Shaping a minibinder against a uracil-DNA glycosylase-like protein

The target was a uracil-DNA glycosylase-like domain-containing protein. Its site was mostly helical, with hydrophobic side chains lying among acidic and basic ones. All structures and binding effects described here were predicted by computation, and none was measured.

Target sequence: MKHHTFVCGSSKSKEQDAYYIYHNNRFWGTLRDAGITDEQIAPEDYRQLGKEYGIYLTEIVDPEEFRVAKDSDIEAHQVLSGLESLMDRIDAHNPNRIAFVGKNAATWYYRYINDREITHSQASGHKTDRRNIEGLKLDWNHKGLDHYLLSNTHRHWDRETWIEFWERCSDGVEKFRRNQPS

Starting binder, a 65-residue minibinder: MNMDSDEDEYKFFQAAAEILGKRYEKRFGIPYPIPEFKKLSTASLKRTVRTLKEIFEKNGLDPRR

Predicted structure:
Amino acid sequence: MKHHTFVCGSSKSKEQDAYYIYHNNRFWGTLRDAGITDEQIAPEDYRQLGKEYGIYLTEIVDPEEFRVAKDSDIEAHQVLSGLESLMDRIDAHNPNRIAFVGKNAATWYYRYINDREITHSQASGHKTDRRNIEGLKLDWNHKGLDHYLLSNTHRHWDRETWIEFWERCSDGVEKFRRNQPS
Amino acid sequence: MNMDSDEDEYKFFQAAAEILGKRYEKRFGIPYPIPEFKKLSTASLKRTVRTLKEIFEKNGLDPRR
């Protein structure tokens, strides 16, 4: 089954095969609260989200290449390699939408896709300045995707933004579950 | 990598231009004609990356390969 939604962080430098595992992380609860999942899924069971709901959790920087705790230690060639791999996965799954968890992931993606000459109408709004990447829906035109920015799950948890995003996914989740092979 | 750093943006586009240049040489058998200079601006590197991607696409080739 092809995933309709990608949720993409900047990196996964943790050694555990799980997502959003910290005790103060509310990621999994918001999925249940928004009605996406019937029960709260354990972080170690994240594959269920892809398999049963069509929501793929991933990252730009491949955890198999290095183990770093923070984005400031990541090198440009690692980011580039990860973005090329992400594009391959997008091509293979052809999702409807991608959501970036935090501004680092969104900034990296934007730099990769926005290497074209900027039109006069885009000059003030298409700087790679991190301050210009804001709001839930990102007005970016790439591969027919809808692009979203979600809050980081650690420092600036924004429950309302995450619930709104999950609500935008609900039709895709319903169609995915209805169309699953038995 | 600090996404607000001009140096980090420069490094990103320098890495992208270098790898696309290597892929160009592999595909076409000659080095990509980049003028010899020690410091390209970020804008020049972005134009180089864009040009290389367009060359690959025009020839039906995947710039990621």
């Amino acid at each position: 089954m092809k995933h309709h939604t990608f949720v993409c962080g900047s990196s996964k430098s943790k050694e555990q095969d799980a997502y959003y595992i910290y005790h103060n992380n509310r990621f999994w609860g918001t999925l249940r609260d928004a009605g996406i999942t019937d029960e709260q899924i354990a972080p170690e069971d994240y594959r269920q989200l892809g398999k049963e709901y069509g929501i793929y959790l991933t990252e730009i920087v491949d955890p198999e290449e290095f183990r770093v705790a923070k984005d400031s230690d990541i090198e440009a060639h690692q980011v580039l390699s990860g973005l090329e791999s992400l594009m391959d996965r997008i091509d293979a799954h052809n999702p409807n939408r991608i959501a970036f968890v935090g501004k680092n992931a969104a900034t990296w993606y934007y730099r990769y896709i926005n290497d074209r000459e900027i039109t006069h109408s885009q000059a003030s709004g298409h700087k790679t300045d991190r301050r210009n990447i804001e709001g839930l829906k990102l007005d970016w035109n790439h591969k027919g995707l809808d692009h979203y920015l979600l809050s980081n799950t650690h420092r600036h948890w924004d429950r309302e933004t995450w619930i709104e995003f999950w609500e935008r996914c609900s039709d895709g989740v319903e169609k995915f579950r209805r169309n699953q092979p038995s | 990598m600090n996404m607000d750093s001009d140096e980090d943006e420069y490094k990103f586009f320098q890495a992208a231009a270098e790898i696309l240049g290597k892929r160009y040489e592999k595909r076409f058998g000659i080095p990509y004609p980049i003028p010899e200079f020690k410091k390209l601006s970020t804008a020049s590197l972005k134009r180089t990356v864009r040009t290389l991607k367009e060359i690959f696409e025009k020839n039906g080739l995947d710039p990621r390969r």

The binder met the target through both terminal loops and helices 1 and 3. Each round made replacements in the parent sequence, meaning the best design up to that point.

Round 1 combined M3E, F12M and E54Y, and the complex was predicted to weaken sharply. The variant could not be placed reliably on the target. Binder M3 had rested against target N104, T107, W108 and R111, and binder F12 against target V79, L80, L83, R111 and Y112, while position 54 had no lasting contact. Putting charge beside a tryptophan or removing a well-packed ring could each have been costly.

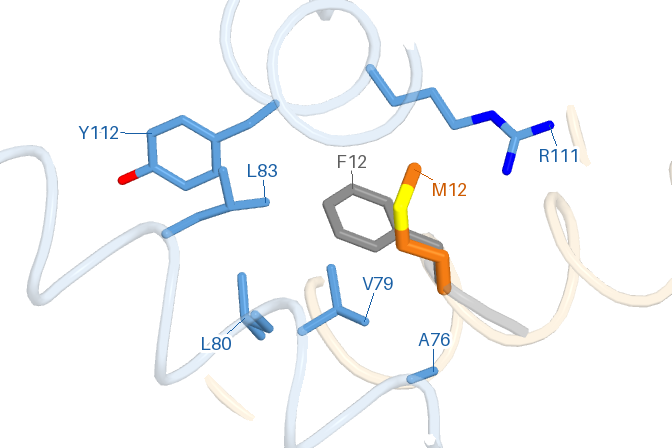
F12M overlaid on the parent's pose near target V79, L80 and Y112, with the old side chain gray, the new one orange and target residues blue. In every panel, a dashed line is a polar contact in that particular model; the discussion ignores those that don't recur across predictions.

Under E9S and R64Q, in round 2, the modelled interface became much weaker, with no dependable pose. Binder E9, in helix 1, had touched target R111. Binder R64, in the C-terminal loop, had formed salt bridges with target D88 and D91. Both replacements removed a charge facing an opposite one, a plausible reason for the loss.

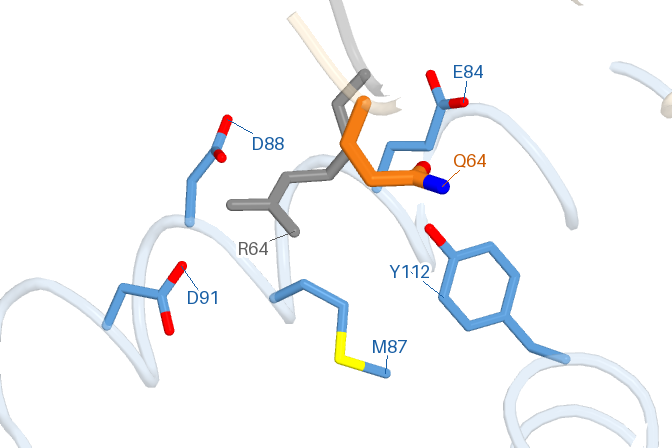
R64Q overlaid on the parent's pose beside target D88 and D91.

The R23N and R50S variant of round 3, set against the parent sequence, was predicted to be a far weaker binder. Its position remained uncertain. Binder R23, in helix 1, had paired with target E84, and binder R50, in helix 3, had leaned on target R116. Short, neutral side chains probably could not reach those partners.

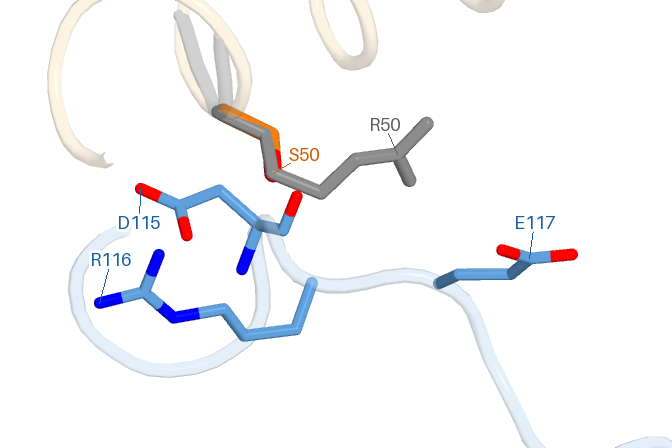
R50S overlaid on the parent's pose near target D115 and R116.

Round 4 introduced M3P and E57D, and the predicted outcome for binding was an improvement. Binder P3 still packed on target N104, T107 and W108 and kept the backbone hydrogen bond to R111, though it no longer packed on that arginine. Binder D57 lost the salt bridge to target R116. These contacts did not explain the gain, although proline may have stiffened the N-terminal loop. Both replacements entered the parent sequence.

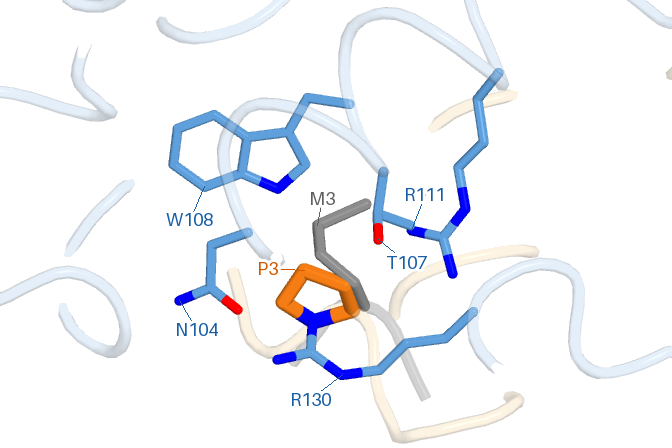
M3P beside target N104, T107, W108 and R111.

Owing to M1T and R50Y, the round 5 complex was predicted to weaken greatly, and no reliable arrangement emerged. Binder M1 had formed backbone hydrogen bonds with target D71, S72 and I74 and packed on I74, E75, A76, V79 and W108. Threonine offered less nonpolar surface there, while tyrosine put a bulky ring where binder R50 had met target R116. Either could have been responsible.

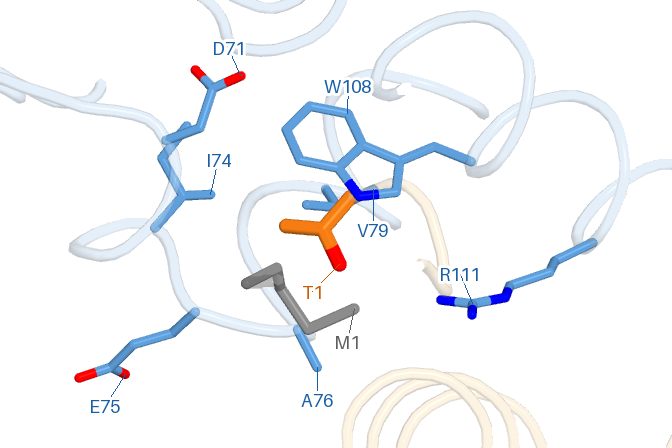
M1T overlaid on the parent's pose near target A76, V79 and W108.

Under E9D alone, in round 6, the computed interface became weaker. Binder E9 had packed on target R111 and lain near the like-charged D129. Aspartate kept the packing and gained a salt bridge to R111, so the contacts did not account for the decline. One possibility was that aspartate supports a helix less well than glutamate.

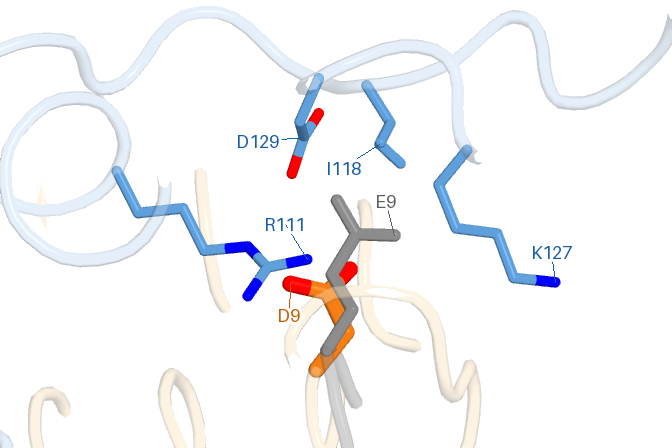
E9D near target R111 and D129.

In round 7, the R50V, R64G and R65Q variant was expected to bind far more weakly than the parent sequence. It had no trustworthy pose. Besides altering the contact with target R116, it removed both terminal arginines, which between them had paired with target D88 and D91. As in round 2, this acidic patch may have needed positive partners.

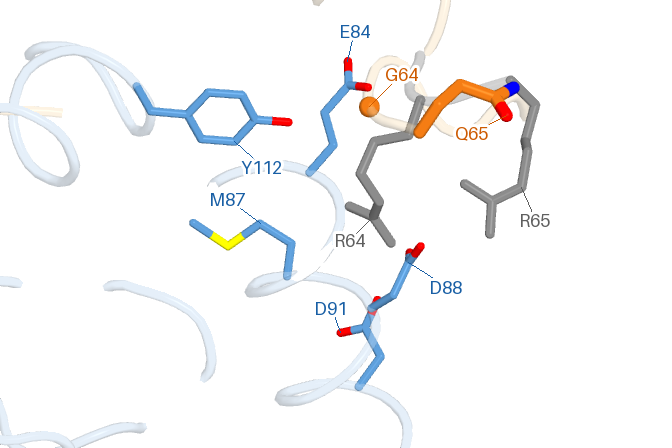
R64G and R65Q overlaid on the parent's pose near target E84, D88 and D91.

Round 8 brought P3F, E9D and E54Y, and the predicted outcome was a decline. Binder F3 gained packing on target V79 and R111 but left N104, and binder M1 lost V79 and W108, suggesting that the ring crowded its neighbor. Binder D9 again paired with target R111, and binder Y54 found no stable partner. Since E9D had been unfavorable alone, the ring could not be assigned the blame.

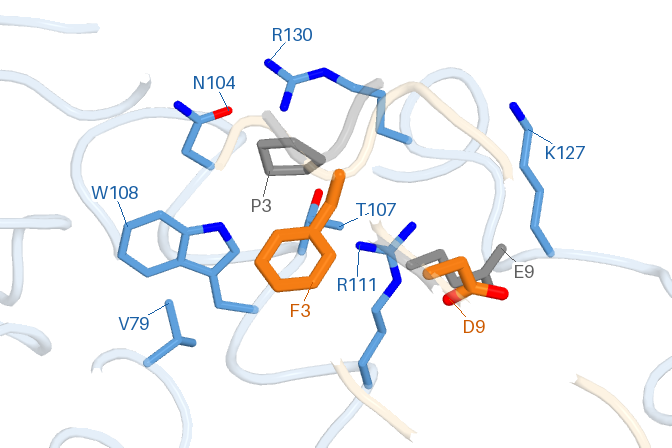
P3F and E9D near target V79, W108 and R111.

Owing to M1I, P3E and E9D, the round 9 complex weakened severely in the prediction, leaving its geometry unresolved. Isoleucine branches close to the backbone and may have fitted poorly against target A76 and V79. Glutamate again put charge where the binder had packed on target W108, and the unfavorable aspartate at position 9 came along too.

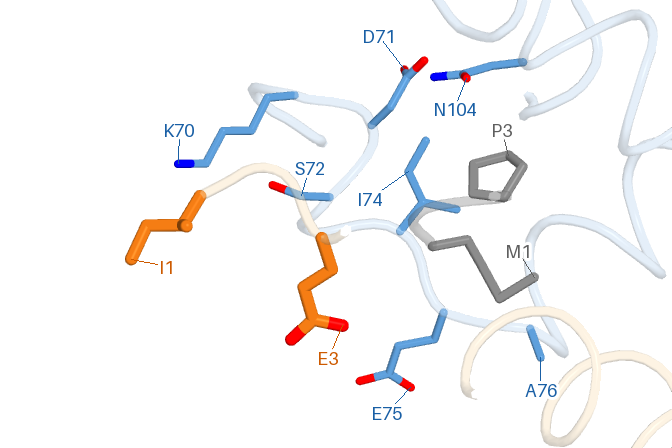
M1I and P3E overlaid on the parent's pose near target I74, A76 and N104.

Under D8E and R23H, in round 10, the predicted interface became far weaker, with no settled placement. Binder D8 had made no consistent contact, so suspicion fell mainly on position 23. Histidine, shorter than arginine and mostly neutral, was unlikely to preserve the salt bridge to target E84.

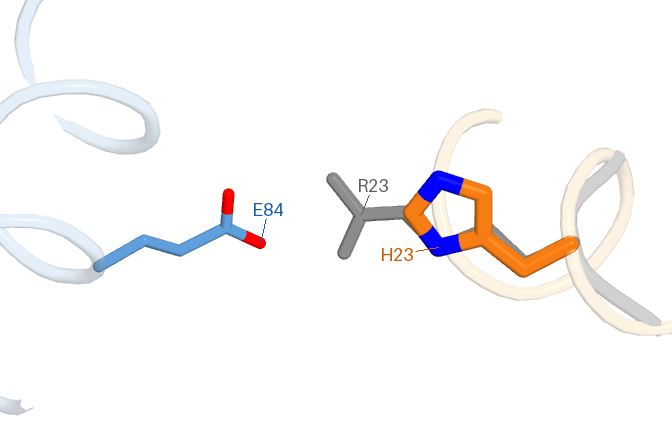
R23H overlaid on the parent's pose beside target E84.

The F12L, F13L and R23K variant of round 11 was computed to be a much weaker binder than the parent sequence, and could not be positioned with confidence. Leucine lacked the flat faces that both binder phenylalanines had offered target R111, and had less bulk for the hydrophobic patch around target L80. Lysine kept the charge opposite target E84 but not arginine's hydrogen-bonding geometry. These effects could not be separated.

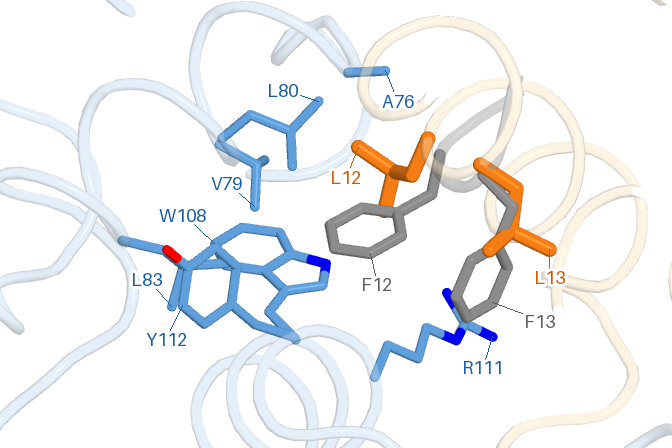
F12L and F13L overlaid on the parent's pose near target L80, R111 and Y112.

Round 12 made the single replacement M1L, and the predicted outcome was a large improvement. Binder L1 kept the packing on target E75, A76, V79 and W108, but gave up packing on I74 and the backbone hydrogen bonds. Elsewhere, binder E9 gained a salt bridge to target R111, binder F12 reached target W108, and binder A15 met target H77. Leucine may have let helix 1 seat more snugly. This variant became the parent sequence.

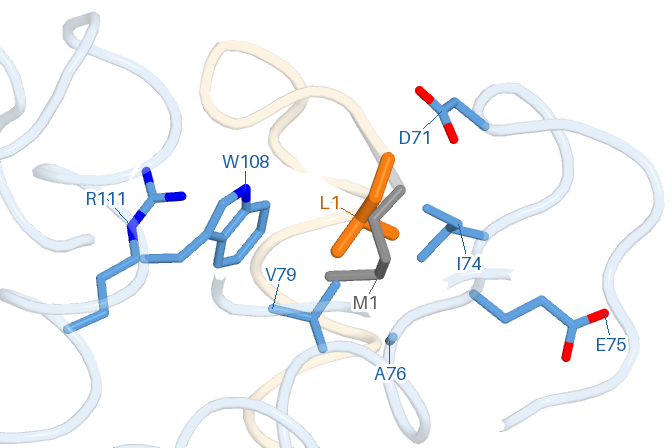
M1L among target E75, A76, V79 and W108.

Owing to R23Y, A43N and R50N, the modelled complex of round 13 weakened drastically and lacked a convincing pose. Tyrosine could not form a salt bridge with target E84. In helix 3, binder A43 had only grazed target A123, whereas binder R50 had packed on target D115 and R116 and hydrogen-bonded to the D115 backbone. The lost arginines seemed the likelier causes.

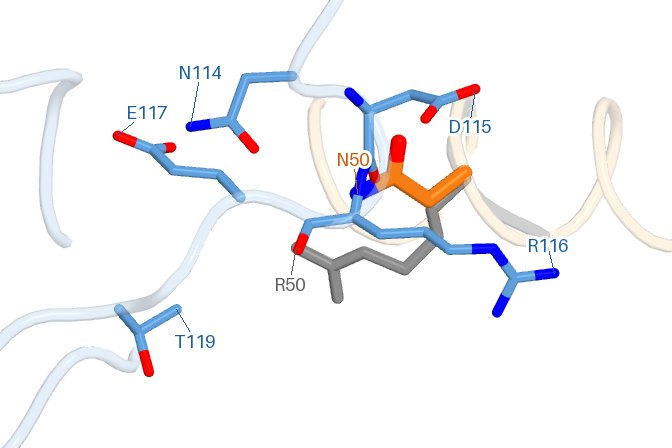
R50N overlaid on the parent's pose near target D115 and R116.

Under A16Y, in round 14, the predicted interface became neither stronger nor weaker. Binder A16, in helix 1, had touched target L80. Tyrosine also packed on target Y112 and hydrogen-bonded to its backbone. However, binder R50 stopped packing on target D115, and binder R64 came near the like-charged target K143, perhaps offsetting the gain. The parent sequence was unchanged.

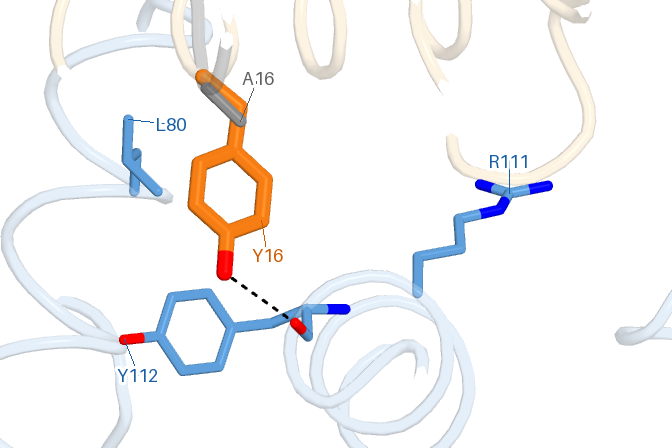
A16Y beside target L80 and Y112.

The F13E and R23K variant of round 15 was predicted to bind far less well than the parent sequence, with no credible arrangement. Binder F13 had packed on target R111. Glutamate offered that arginine an opposite charge but no ring, and lysine again faced target E84. Either replacement could have caused the loss.

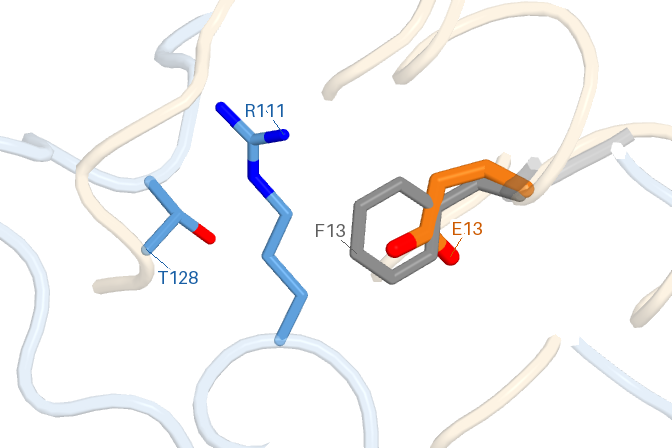
F13E overlaid on the parent's pose near target R111.

Round 16 introduced L1D, E9H and E54A, and the computed outcome was a steep decline. The binder's placement was again uncertain. Aspartate put negative charge where binder L1 had touched the acidic target E75 and the nonpolar V79 and W108. Histidine removed the acid that had paired with target R111. Both were plausible causes, more so than position 54, which had no regular partner.

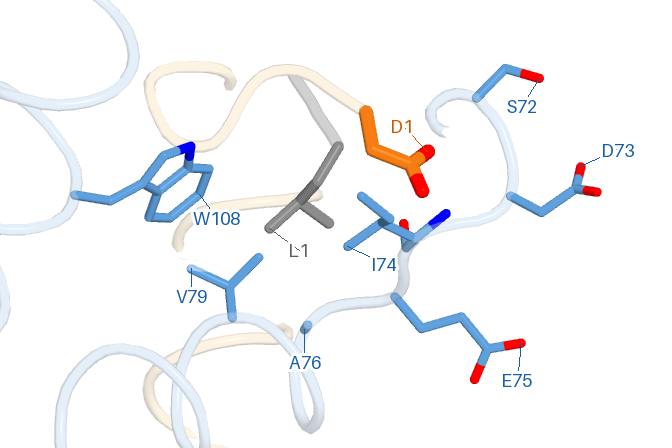
L1D overlaid on the parent's pose near target E75, V79 and W108.

Owing to D6P, A16Y and E25Q, the round 17 complex was predicted to strengthen. Binder P6 lost the aspartate's salt bridge to target K127, and position 25 stayed without a firm contact. Binder Y16 engaged target L80 and Y112 as before, and binder K46 gained a backbone hydrogen bond with target N114. Because A16Y alone had been neutral, the gain probably involved the other replacements, perhaps proline steadying the start of helix 1. All three were kept.

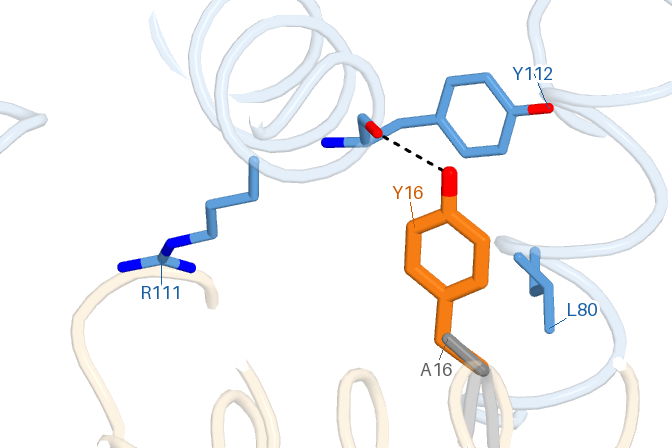
A16Y near target L80, R111 and Y112.

This design was the best overall and was predicted to bind far better than the start, with a confidently modelled interface. It carried M1L, M3P, D6P, A16Y, E25Q and E57D.

Final binder: LNPDSPEDEYKFFQAYAEILGKRYQKRFGIPYPIPEFKKLSTASLKRTVRTLKEIFDKNGLDPRR

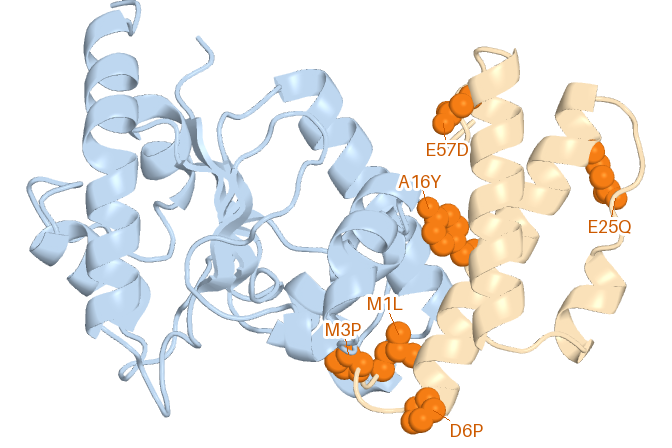
The final complex, with the target pale blue, the binder pale orange and side chains that differ from the start as orange spheres.

The predictions favored nonpolar packing flanked by complementary charges. On the binder, leucine at 1 had the clearest support, covering target A76, V79 and W108, with a compact proline at 3 nearby. Phenylalanines at 12 and 13 suited the target's hydrophobic patch and R111, and position 16 accepted alanine or tyrosine. Glutamate was preferred to aspartate at 9. Arginines at 23, 64 and 65 matched target E84, D88 and D91, and another at 50 lay against the target stretch from N114 to R116.

The predictions argued against acidic residues at binder positions 1 and 3, and against replacing those phenylalanines or arginines, even with chemically similar residues. Those warnings came from combined replacements, so the individual costs remained uncertain. An added salt bridge or hydrogen bond was not, by itself, enough to improve predicted binding.